The target is a bacterial anti-sigma factor antagonist.

Target sequence: MRRIRIEDIEMEFYYSDTDKDVLIIKADGGLNSDNADQFVDELAALIDAGQSKIVVDCSRLDTITSYGLGVLIRLHTKLAKIGGDVKLACVKGVIEKVFKITHLNKIFEMYPDVSRACLMFRPKDAERKKE

Starting binder sequence: NNEELSEDERIEKKYLLKAAKDFIEFLRDIIEAKRNGDEEIKEEYSPDEIRKIAIIFKEFLKSIPEEELRELLNQ

The predicted pose of the binder on its target:
Amino acid sequence: MRRIRIEDIEMEFYYSDTDKDVLIIKADGGLNSDNADQFVDELAALIDAGQSKIVVDCSRLDTITSYGLGVLIRLHTKLAKIGGDVKLACVKGVIEKVFKITHLNKIFEMYPDVSRACLMFRPKDAERKKE
Amino acid sequence: NNEELSEDERIEKKYLLKAAKDFIEFLRDIIEAKRNGDEEIKEEYSPDEIRKIAIIFKEFLKSIPEEELRELLNQ
Repeated sequence: MRRIRIEDIEMEFYYSDTDKDVLIIKADGGLNSDNADQFVDELAALIDAGQSKIVVDCSRLDTITSYGLGVLIRLHTKLAKIGGDVKLACVKGVIEKVFKITHLNKIFEMYPDVSRACLMFRPKDAERKKE
Repeated sequence: NNEELSEDERIEKKYLLKAAKDFIEFLRDIIEAKRNGDEEIKEEYSPDEIRKIAIIFKEFLKSIPEEELRELLNQ
């Protein structure tokens, strides 16, 4: 599992232990005008290299800025072009209400935890449950 | 006329401006509900939650150019 921290961004990148194709980003709300472009450039490089499945873990978010929302929208549009997706996990409390107020909950798939978000990337074979 | 903006940047800006409009409308609805004594708003949003939402909205608006914000408020 790899963790990447950019000096002005307190976000960790790692791969799911149970689904190695899914990149998990732990969001902390630290994106601003000084660091957002660098963060987008790094994510774009991963997407250009074939990373198509991203989960943003929102469990540490207690605020969000337009720069953070902008990154989420940029991820969404870039991933859609290659048949991928970005899914949100652990959106709760005030942040969940903000997404509802702004109707961003209609753009992003949101799940209660990272494990469920990761499972939703699995193909039709994953929909064949094991009970 | 947006030769300086890529398609992705144009889409991002559209969503961000729409979100700002939704925030403004929400806050106006809260103010009107309080004037009218609407207790339903108190049940859905605690005073602490409304305060936190307003703080997030204030930080969100700092990232929007003043000219664009003024256009939103005049709609």

All structures here are computed models, and every effect on binding is an estimate that no experiment has checked.

## Trial 1: D8N/D22N/F26L

All three edits lie in binder helix 1. D8 forms a salt bridge with target K81, D22 rests against target T102 and hydrogen bonds to H103, and F26 lies against target I101. Compared with the starting design, the variant is predicted to bind far worse.

N8 touches target T77 and K81 without a salt bridge, N22 hydrogen bonds to H103 and the T102 backbone, and L26 still reaches I101. Binder F23 loses target V98 and T102. Lost charge or thinner hydrophobic packing could be responsible, but the edits cannot be judged separately.

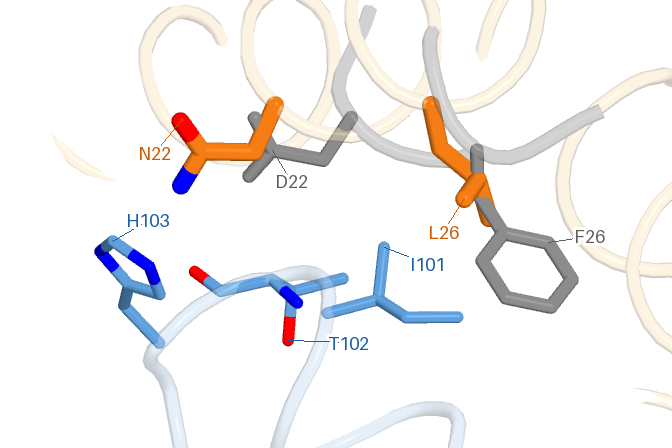
D22N and F26L near target I101, T102 and H103, with old side chains gray, new ones orange and target residues blue. Each close-up shows one of several predicted models, with close polar atoms joined by dashes; the description keeps to bonds found in a majority of the models.

## Trial 2: L16H/A19Q/E49S

In helix 1, L16 contacts target S66, L69 and I73, and A19 touches target T102. In helix 3, E49 lies against target V94 and forms a salt bridge with K97. These edits presumably make the binder far inferior to the starting design.

The variant has no reliable modeled placement, so its contacts are unknown. Polar groups may suit the hydrophobic surface poorly, and serine cannot keep the salt bridge.

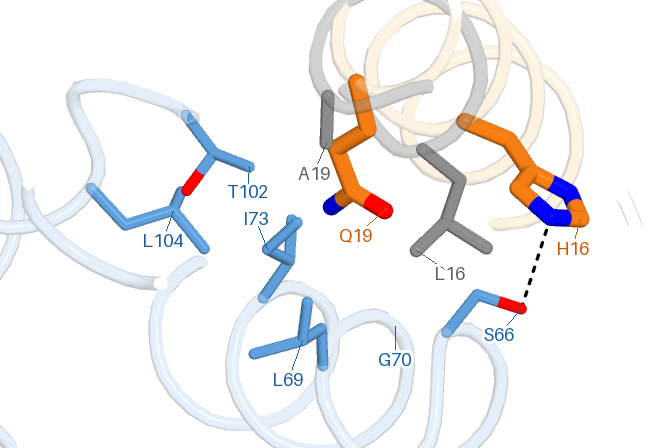
L16H and A19Q near target S66, L69, I73 and T102.

## Trial 3: E9D

E9, in helix 1, only grazes target R74. The prediction places E9D level with the starting design, which is kept.

D9 forms a salt bridge with that arginine. A new ion pair need not help, perhaps because its attraction is offset by the cost of displacing water from both charges.

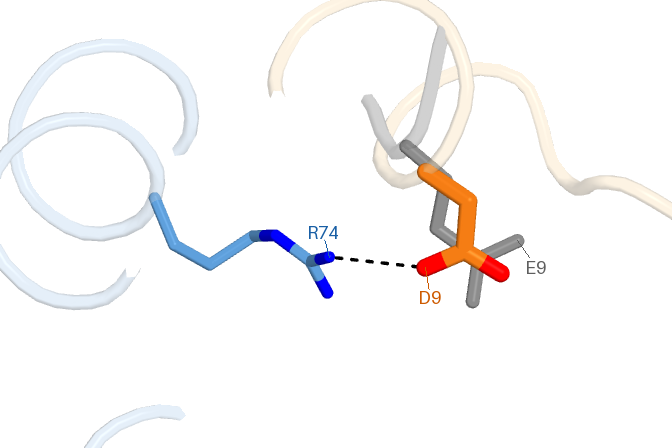
E9D beside target R74.

## Trial 4: N2D/A19V/D48E

A19 touches target T102 from helix 1, while N2 in a loop and D48 in helix 3 have no stable target contact. Together the edits leave predicted binding essentially unchanged and are not carried forward.

V19 reaches target L69 and L104 as well as T102, but binder L16 loses target I73. D2 and E48 stay uninvolved. There seems to be room for valine, though packing gained in one place may be paid for in another.

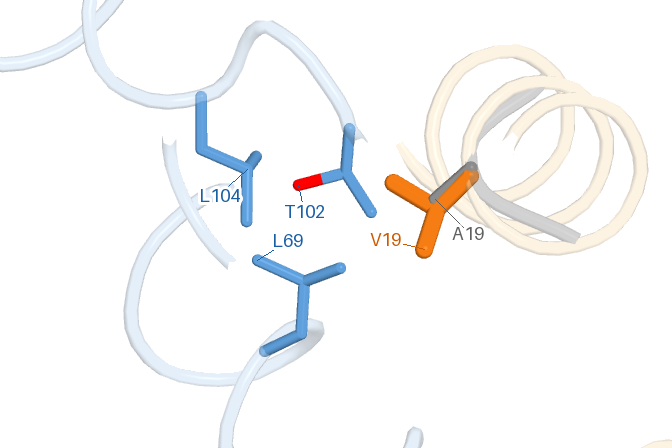
A19V among target L69, T102 and L104.

## Trial 5: D22Y

D22, in helix 1, touches target T102 and hydrogen bonds to H103. Set against the starting design, D22Y is computed to be equivalent, so aspartate stays.

Y22 lies against both target residues without the hydrogen bond. Aromatic packing appears to be an even exchange for the polar interaction.

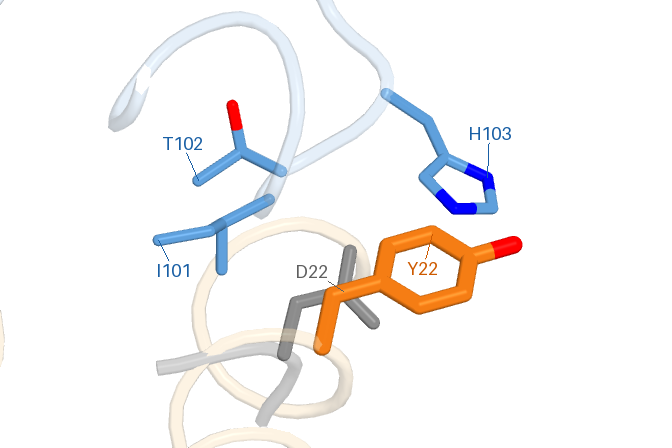
D22Y near target I101, T102 and H103.

## Trial 6: E12I/L16F/F26M

Along helix 1, E12 covers target G70, I73 and R74 and pairs with the arginine's charge. L16 contacts target S66, L69 and I73, and F26 contacts target I101. In binding the target, the variant is expected to be far inferior to the starting design.

No dependable complex emerges. All three new side chains are hydrophobic, which suggests that shape matters too: isoleucine branches near the backbone, phenylalanine adds bulk, and methionine lacks a ring. Their individual effects are unresolved.

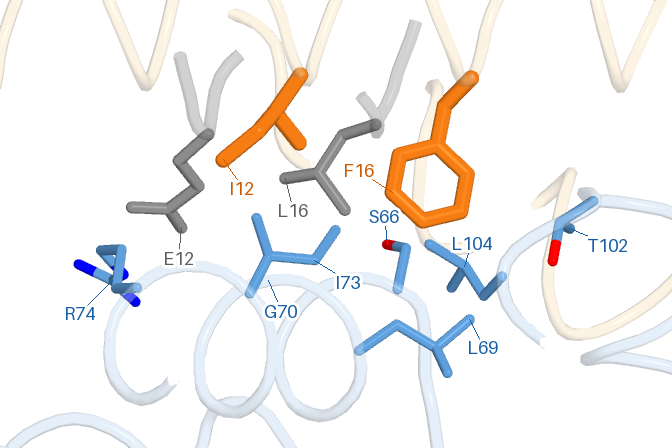
E12I and L16F near target S66, L69, G70, I73 and R74.

## Trial 7: A19K

A19 presents a methyl group from helix 1 to target T102. Modeling places A19K below the starting design.

K19 contacts target L69 and T102 and hydrogen bonds to the T102 backbone. However, binder I11 loses target T77, binder L16 loses target I73, and binder D22 loses its hydrogen bond to target H103. Fitting a long, charged side chain here probably disturbs the seating of the helix.

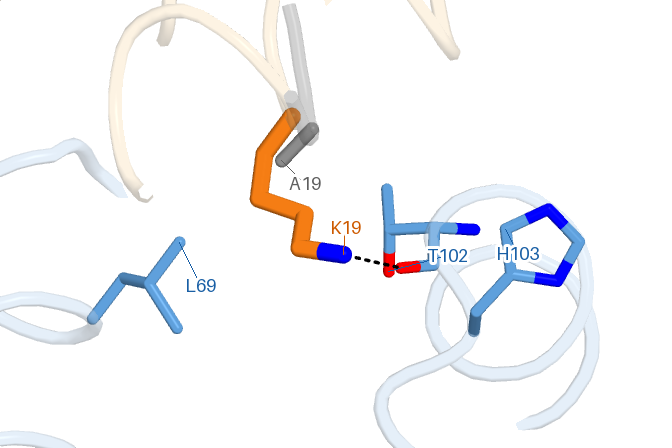
A19K near target L69, T102 and H103.

## Trial 8: E9A

Helix 1 residue E9 makes only marginal contact with target R74. E9A leaves predicted binding about the same and is not adopted.

A9 has no persistent target contact. Since both shortening and removing the acid are neutral, this position seems to contribute little in the starting design.

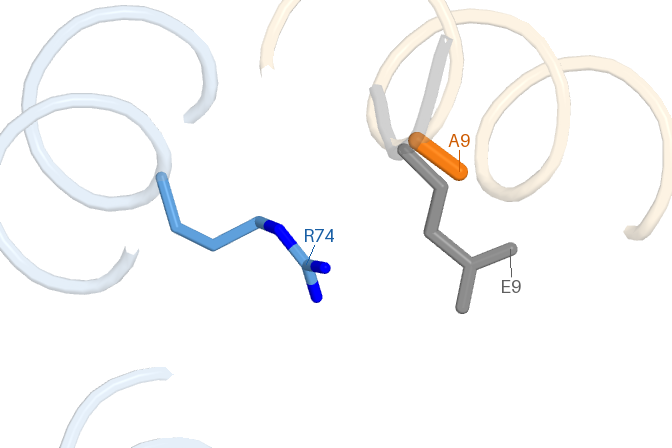
E9A beside target R74.

## Trial 9: K52Q

K52, in helix 3, leans on target V94. The computed comparison finds K52Q equivalent to the starting design, and lysine stays.

Q52 keeps the same contact. Valine has no charge to pair with, so the interaction probably relies on the methylene groups that lysine and glutamine share.

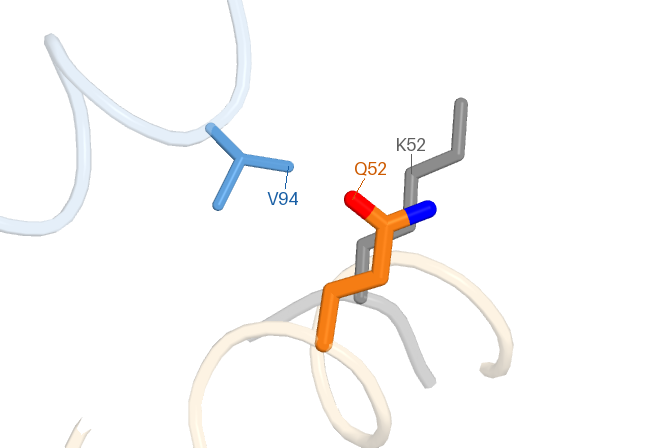
K52Q beside target V94.

## Trial 10: I11T

I11, in helix 1, touches target T77. I11T presumably leaves the binder on par with the starting design, and it is not retained.

T11 still meets target T77, while binder E49 loses contact with target V94. A smaller, more polar branched residue apparently serves equally well here.

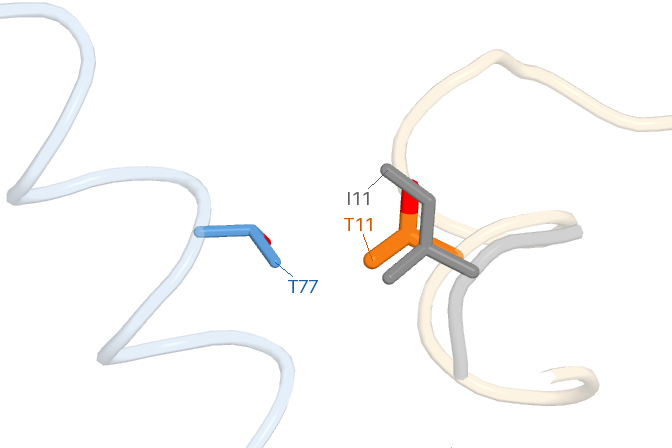
I11T beside target T77.

## Trial 11: F26L/E44F/I53Y

F26 in helix 1 and I53 in helix 3 both contact target I101. E44, in helix 2, hydrogen bonds through its backbone to target K97. The prediction puts this combination far below the starting design.

The variant cannot be positioned on the target with confidence. Tyrosine may crowd the space around target I101 while leucine covers it less well, but no single edit can be blamed.

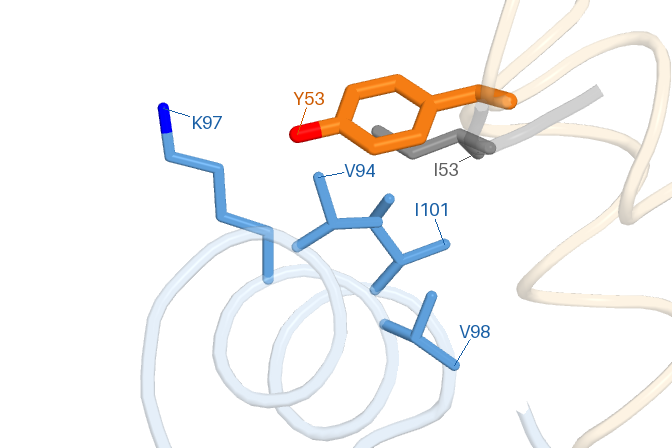
I53Y, with the variant laid onto the earlier design's pose, near target V94, K97, V98 and I101.

## Trial 12: K18Y

K18, in helix 1, just brushes target H103. K18Y makes no appreciable difference to predicted binding, so the starting design remains the best design so far.

Y18 finds no lasting contact. The position is probably too peripheral for a ring to add useful packing.

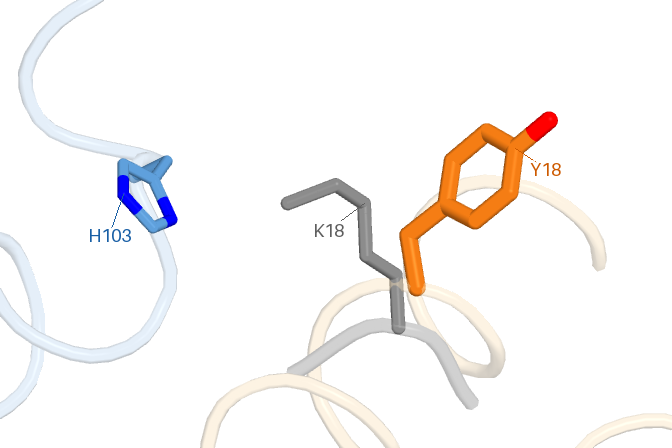
K18Y near target H103.

## Trial 13: E12M

E12 lies across target G70, I73 and R74 from helix 1 and forms a salt bridge with R74. Compared with the best design so far, E12M is predicted to bind better, and it is carried forward.

M12 covers the same residues. Binder D8 moves its salt bridge from target K81 to R74 and gains contact with T77 and K78, while binder I11 loses target T77. A flexible, nonpolar chain probably suits the glycine and isoleucine surface better than a carboxylate does, and the arginine still has an acidic partner.

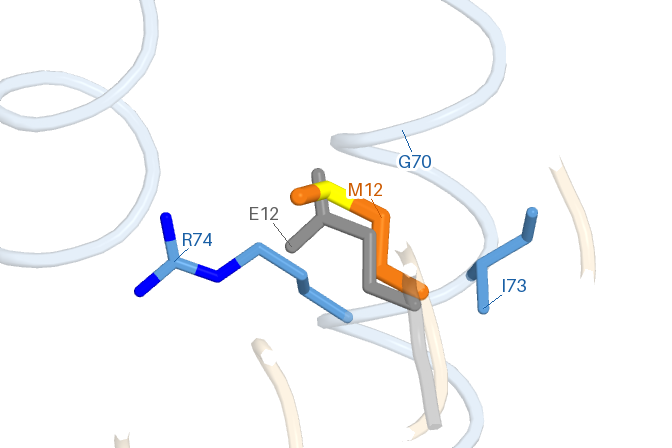
E12M against target G70, I73 and R74.

## Trial 14: A19P

In the design now carrying M12, A19 still touches target T102 from within helix 1. A19P presumably makes the binder far inferior to the best design so far.

P19 contacts target L69 and T102, and binder Y45 and S63 gain interactions, but binder D8 loses its packing against target R74, T77 and K78. Proline lacks the backbone NH needed for helical hydrogen bonding, so it likely distorts the helix, with effects several turns away.

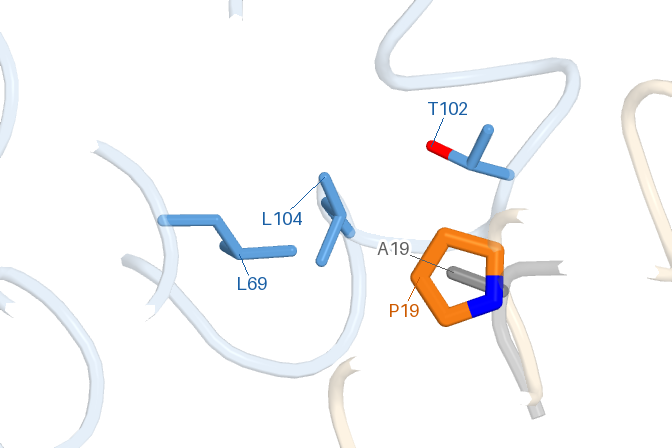
A19P near target L69, T102 and L104.

## Trial 15: F26M

The ring of F26, in helix 1, rests on target I101. Modeling ranks F26M far below the best design so far.

M26 hardly reaches that isoleucine. Binder F57 gains target T102, but the salt bridges from binder E7 and D8 to target K81 and R74, respectively, are lost. This lone edit suggests that the broad, rigid ring helps seat the whole helix, which also fits the poor predictions for every combination that replaces it.

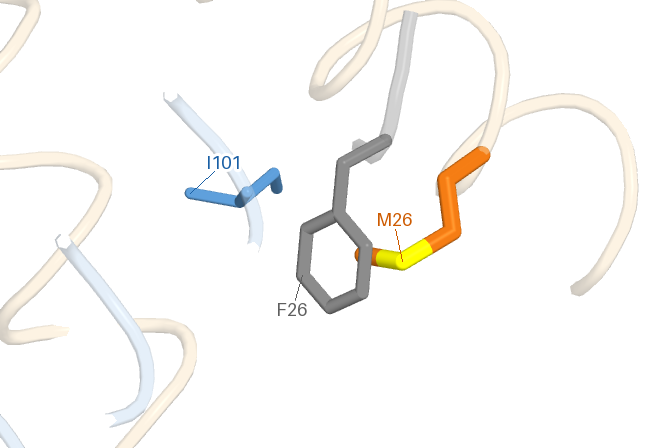
F26M beside target I101.

## Trial 16: E59D

In the best design so far, helix 3 residue E59 contacts target T65 and hydrogen bonds to both the side chain and backbone of S66. E59D leaves predicted binding about unchanged and is not kept.

The shorter D59 loses these contacts, and binder D8 loses target T77 and K78. Meanwhile, binder L16, Y45 and I53 gain target L69, I101 and V98, respectively. Either that packing compensates or the hydrogen bonds are worth little.

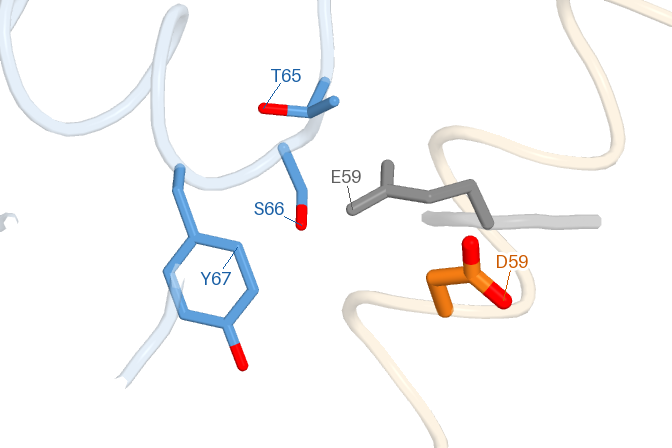
E59D near target T65, S66 and Y67.

## Trial 17: D22Q/E44W/E49Y

D22 in helix 1 touches target T102, and the backbone of E44 in helix 2 hydrogen bonds to target K97. E49 in helix 3 contacts target V94 and forms a salt bridge with K97. Relative to the best design so far, the variant is computed to be far worse.

Its placement is too uncertain to read contacts from. Replacing two acids near target K97 with large aromatics may remove attraction and add crowding, although the edits are not separated.

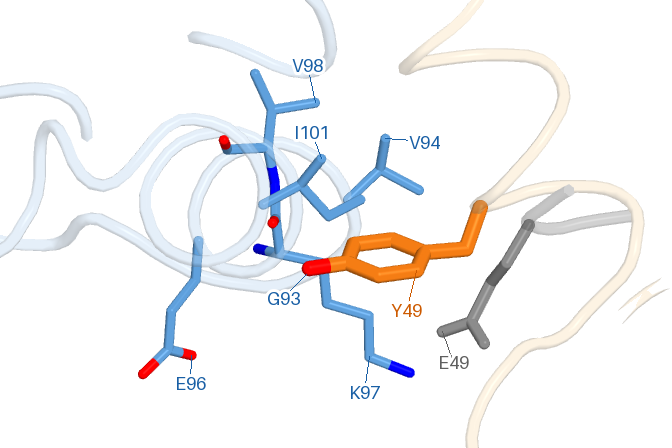
E49Y, with the variant laid onto the earlier design's pose, near target V94, E96, K97 and V98.

## Trial 18: D22Y/F23A/S63N

In helix 1, D22 touches target T102, and F23 contacts target V98, I101 and T102. In helix 3, S63 hydrogen bonds to target S66. These edits are expected to make the binder superior to the best design so far, and all three are carried forward.

Y22 lies against target T102 and H103, and N63 hydrogen bonds to target S66 and Y67 while resting against Y67. A23 has no stable target contact, but binder F57 gains target V98 and I101, and binder Y45 gains target I101. Removing one ring may let others settle onto this patch. D22Y alone is neutral in the starting design, so the gain may come from the other edits or from the combination.

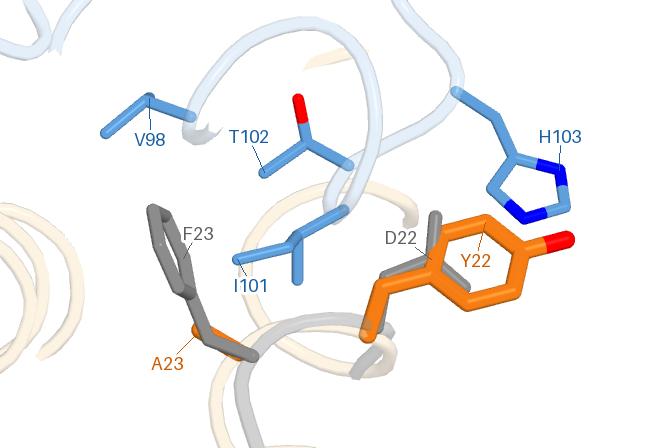
D22Y and F23A near target V98, I101, T102 and H103.

## Trial 19: Y15L

Y15, in helix 1, spans target I73 and I107. The prediction places Y15L below the best design so far, and tyrosine stays.

L15 touches both isoleucines, so its own contacts do not explain the drop. A few packing contacts appear elsewhere, but binder E7 and D8 lose their salt bridges to target K81 and R74. The smaller side chain may let the helix shift.

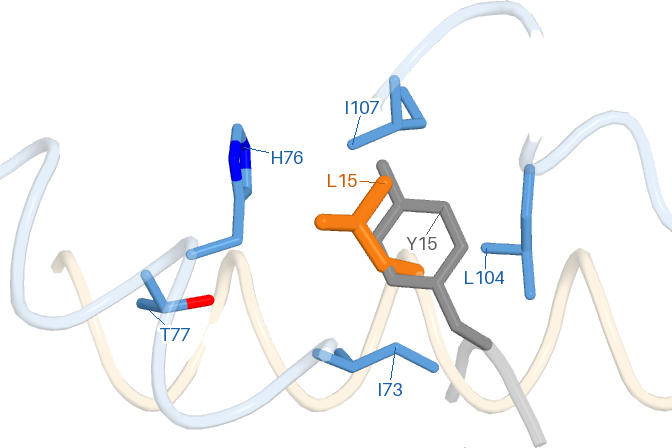
Y15L near target I73, H76, L104 and I107.

## What the target wants from a binder

The best design overall comes from trial 18. It carries E12M/D22Y/F23A/S63N and is predicted, with a confidently modeled interface, to bind better than the starting design.

Final binder sequence: NNEELSEDERIMKKYLLKAAKYAIEFLRDIIEAKRNGDEEIKEEYSPDEIRKIAIIFKEFLKNIPEEELRELLNQ

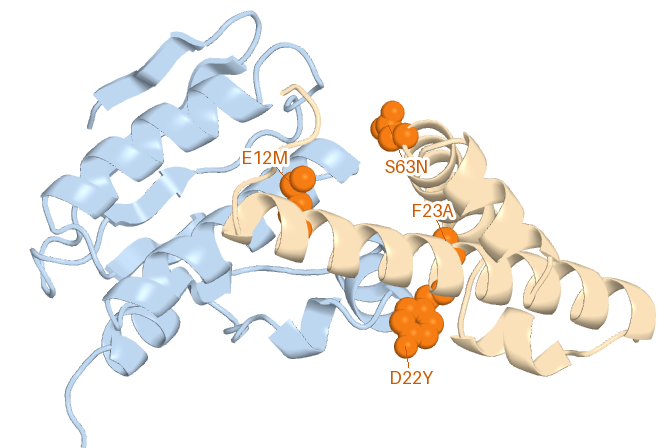
The final complex, with the target pale blue, the binder pale orange and side chains that differ from the start as orange spheres.

The predictions favor nonpolar side chains of the appropriate shape along binder helix 1: methionine at 12 over target G70 and I73, tyrosine at 15 across target I73 and I107, and phenylalanine at 26 on target I101. Position 19, facing target T102, suits a small residue such as alanine or valine. Binder L16, Y45, I53, I56, F57 and F60 complete the modeled hydrophobic face, though none is tested alone. Y22, A23 and N63 are favored as a set.

Around this face, the final model pairs binder acids 7 to 9 with target R74, K78 and K81, and binder E49 with target K97. Individual polar contacts are an unreliable guide, since one can be gained or lost with no predicted effect. Binder positions 9, 11, 18, 52 and 59 tolerate the replacements tried.

The predictions disfavor lysine or proline at binder position 19 and the loss of the ring at 15 or 26. Less certainly, because the evidence comes from combined edits, they also argue against replacing L16 with histidine or phenylalanine, removing the acid at 49, or adding large aromatics at 44, 49 and 53.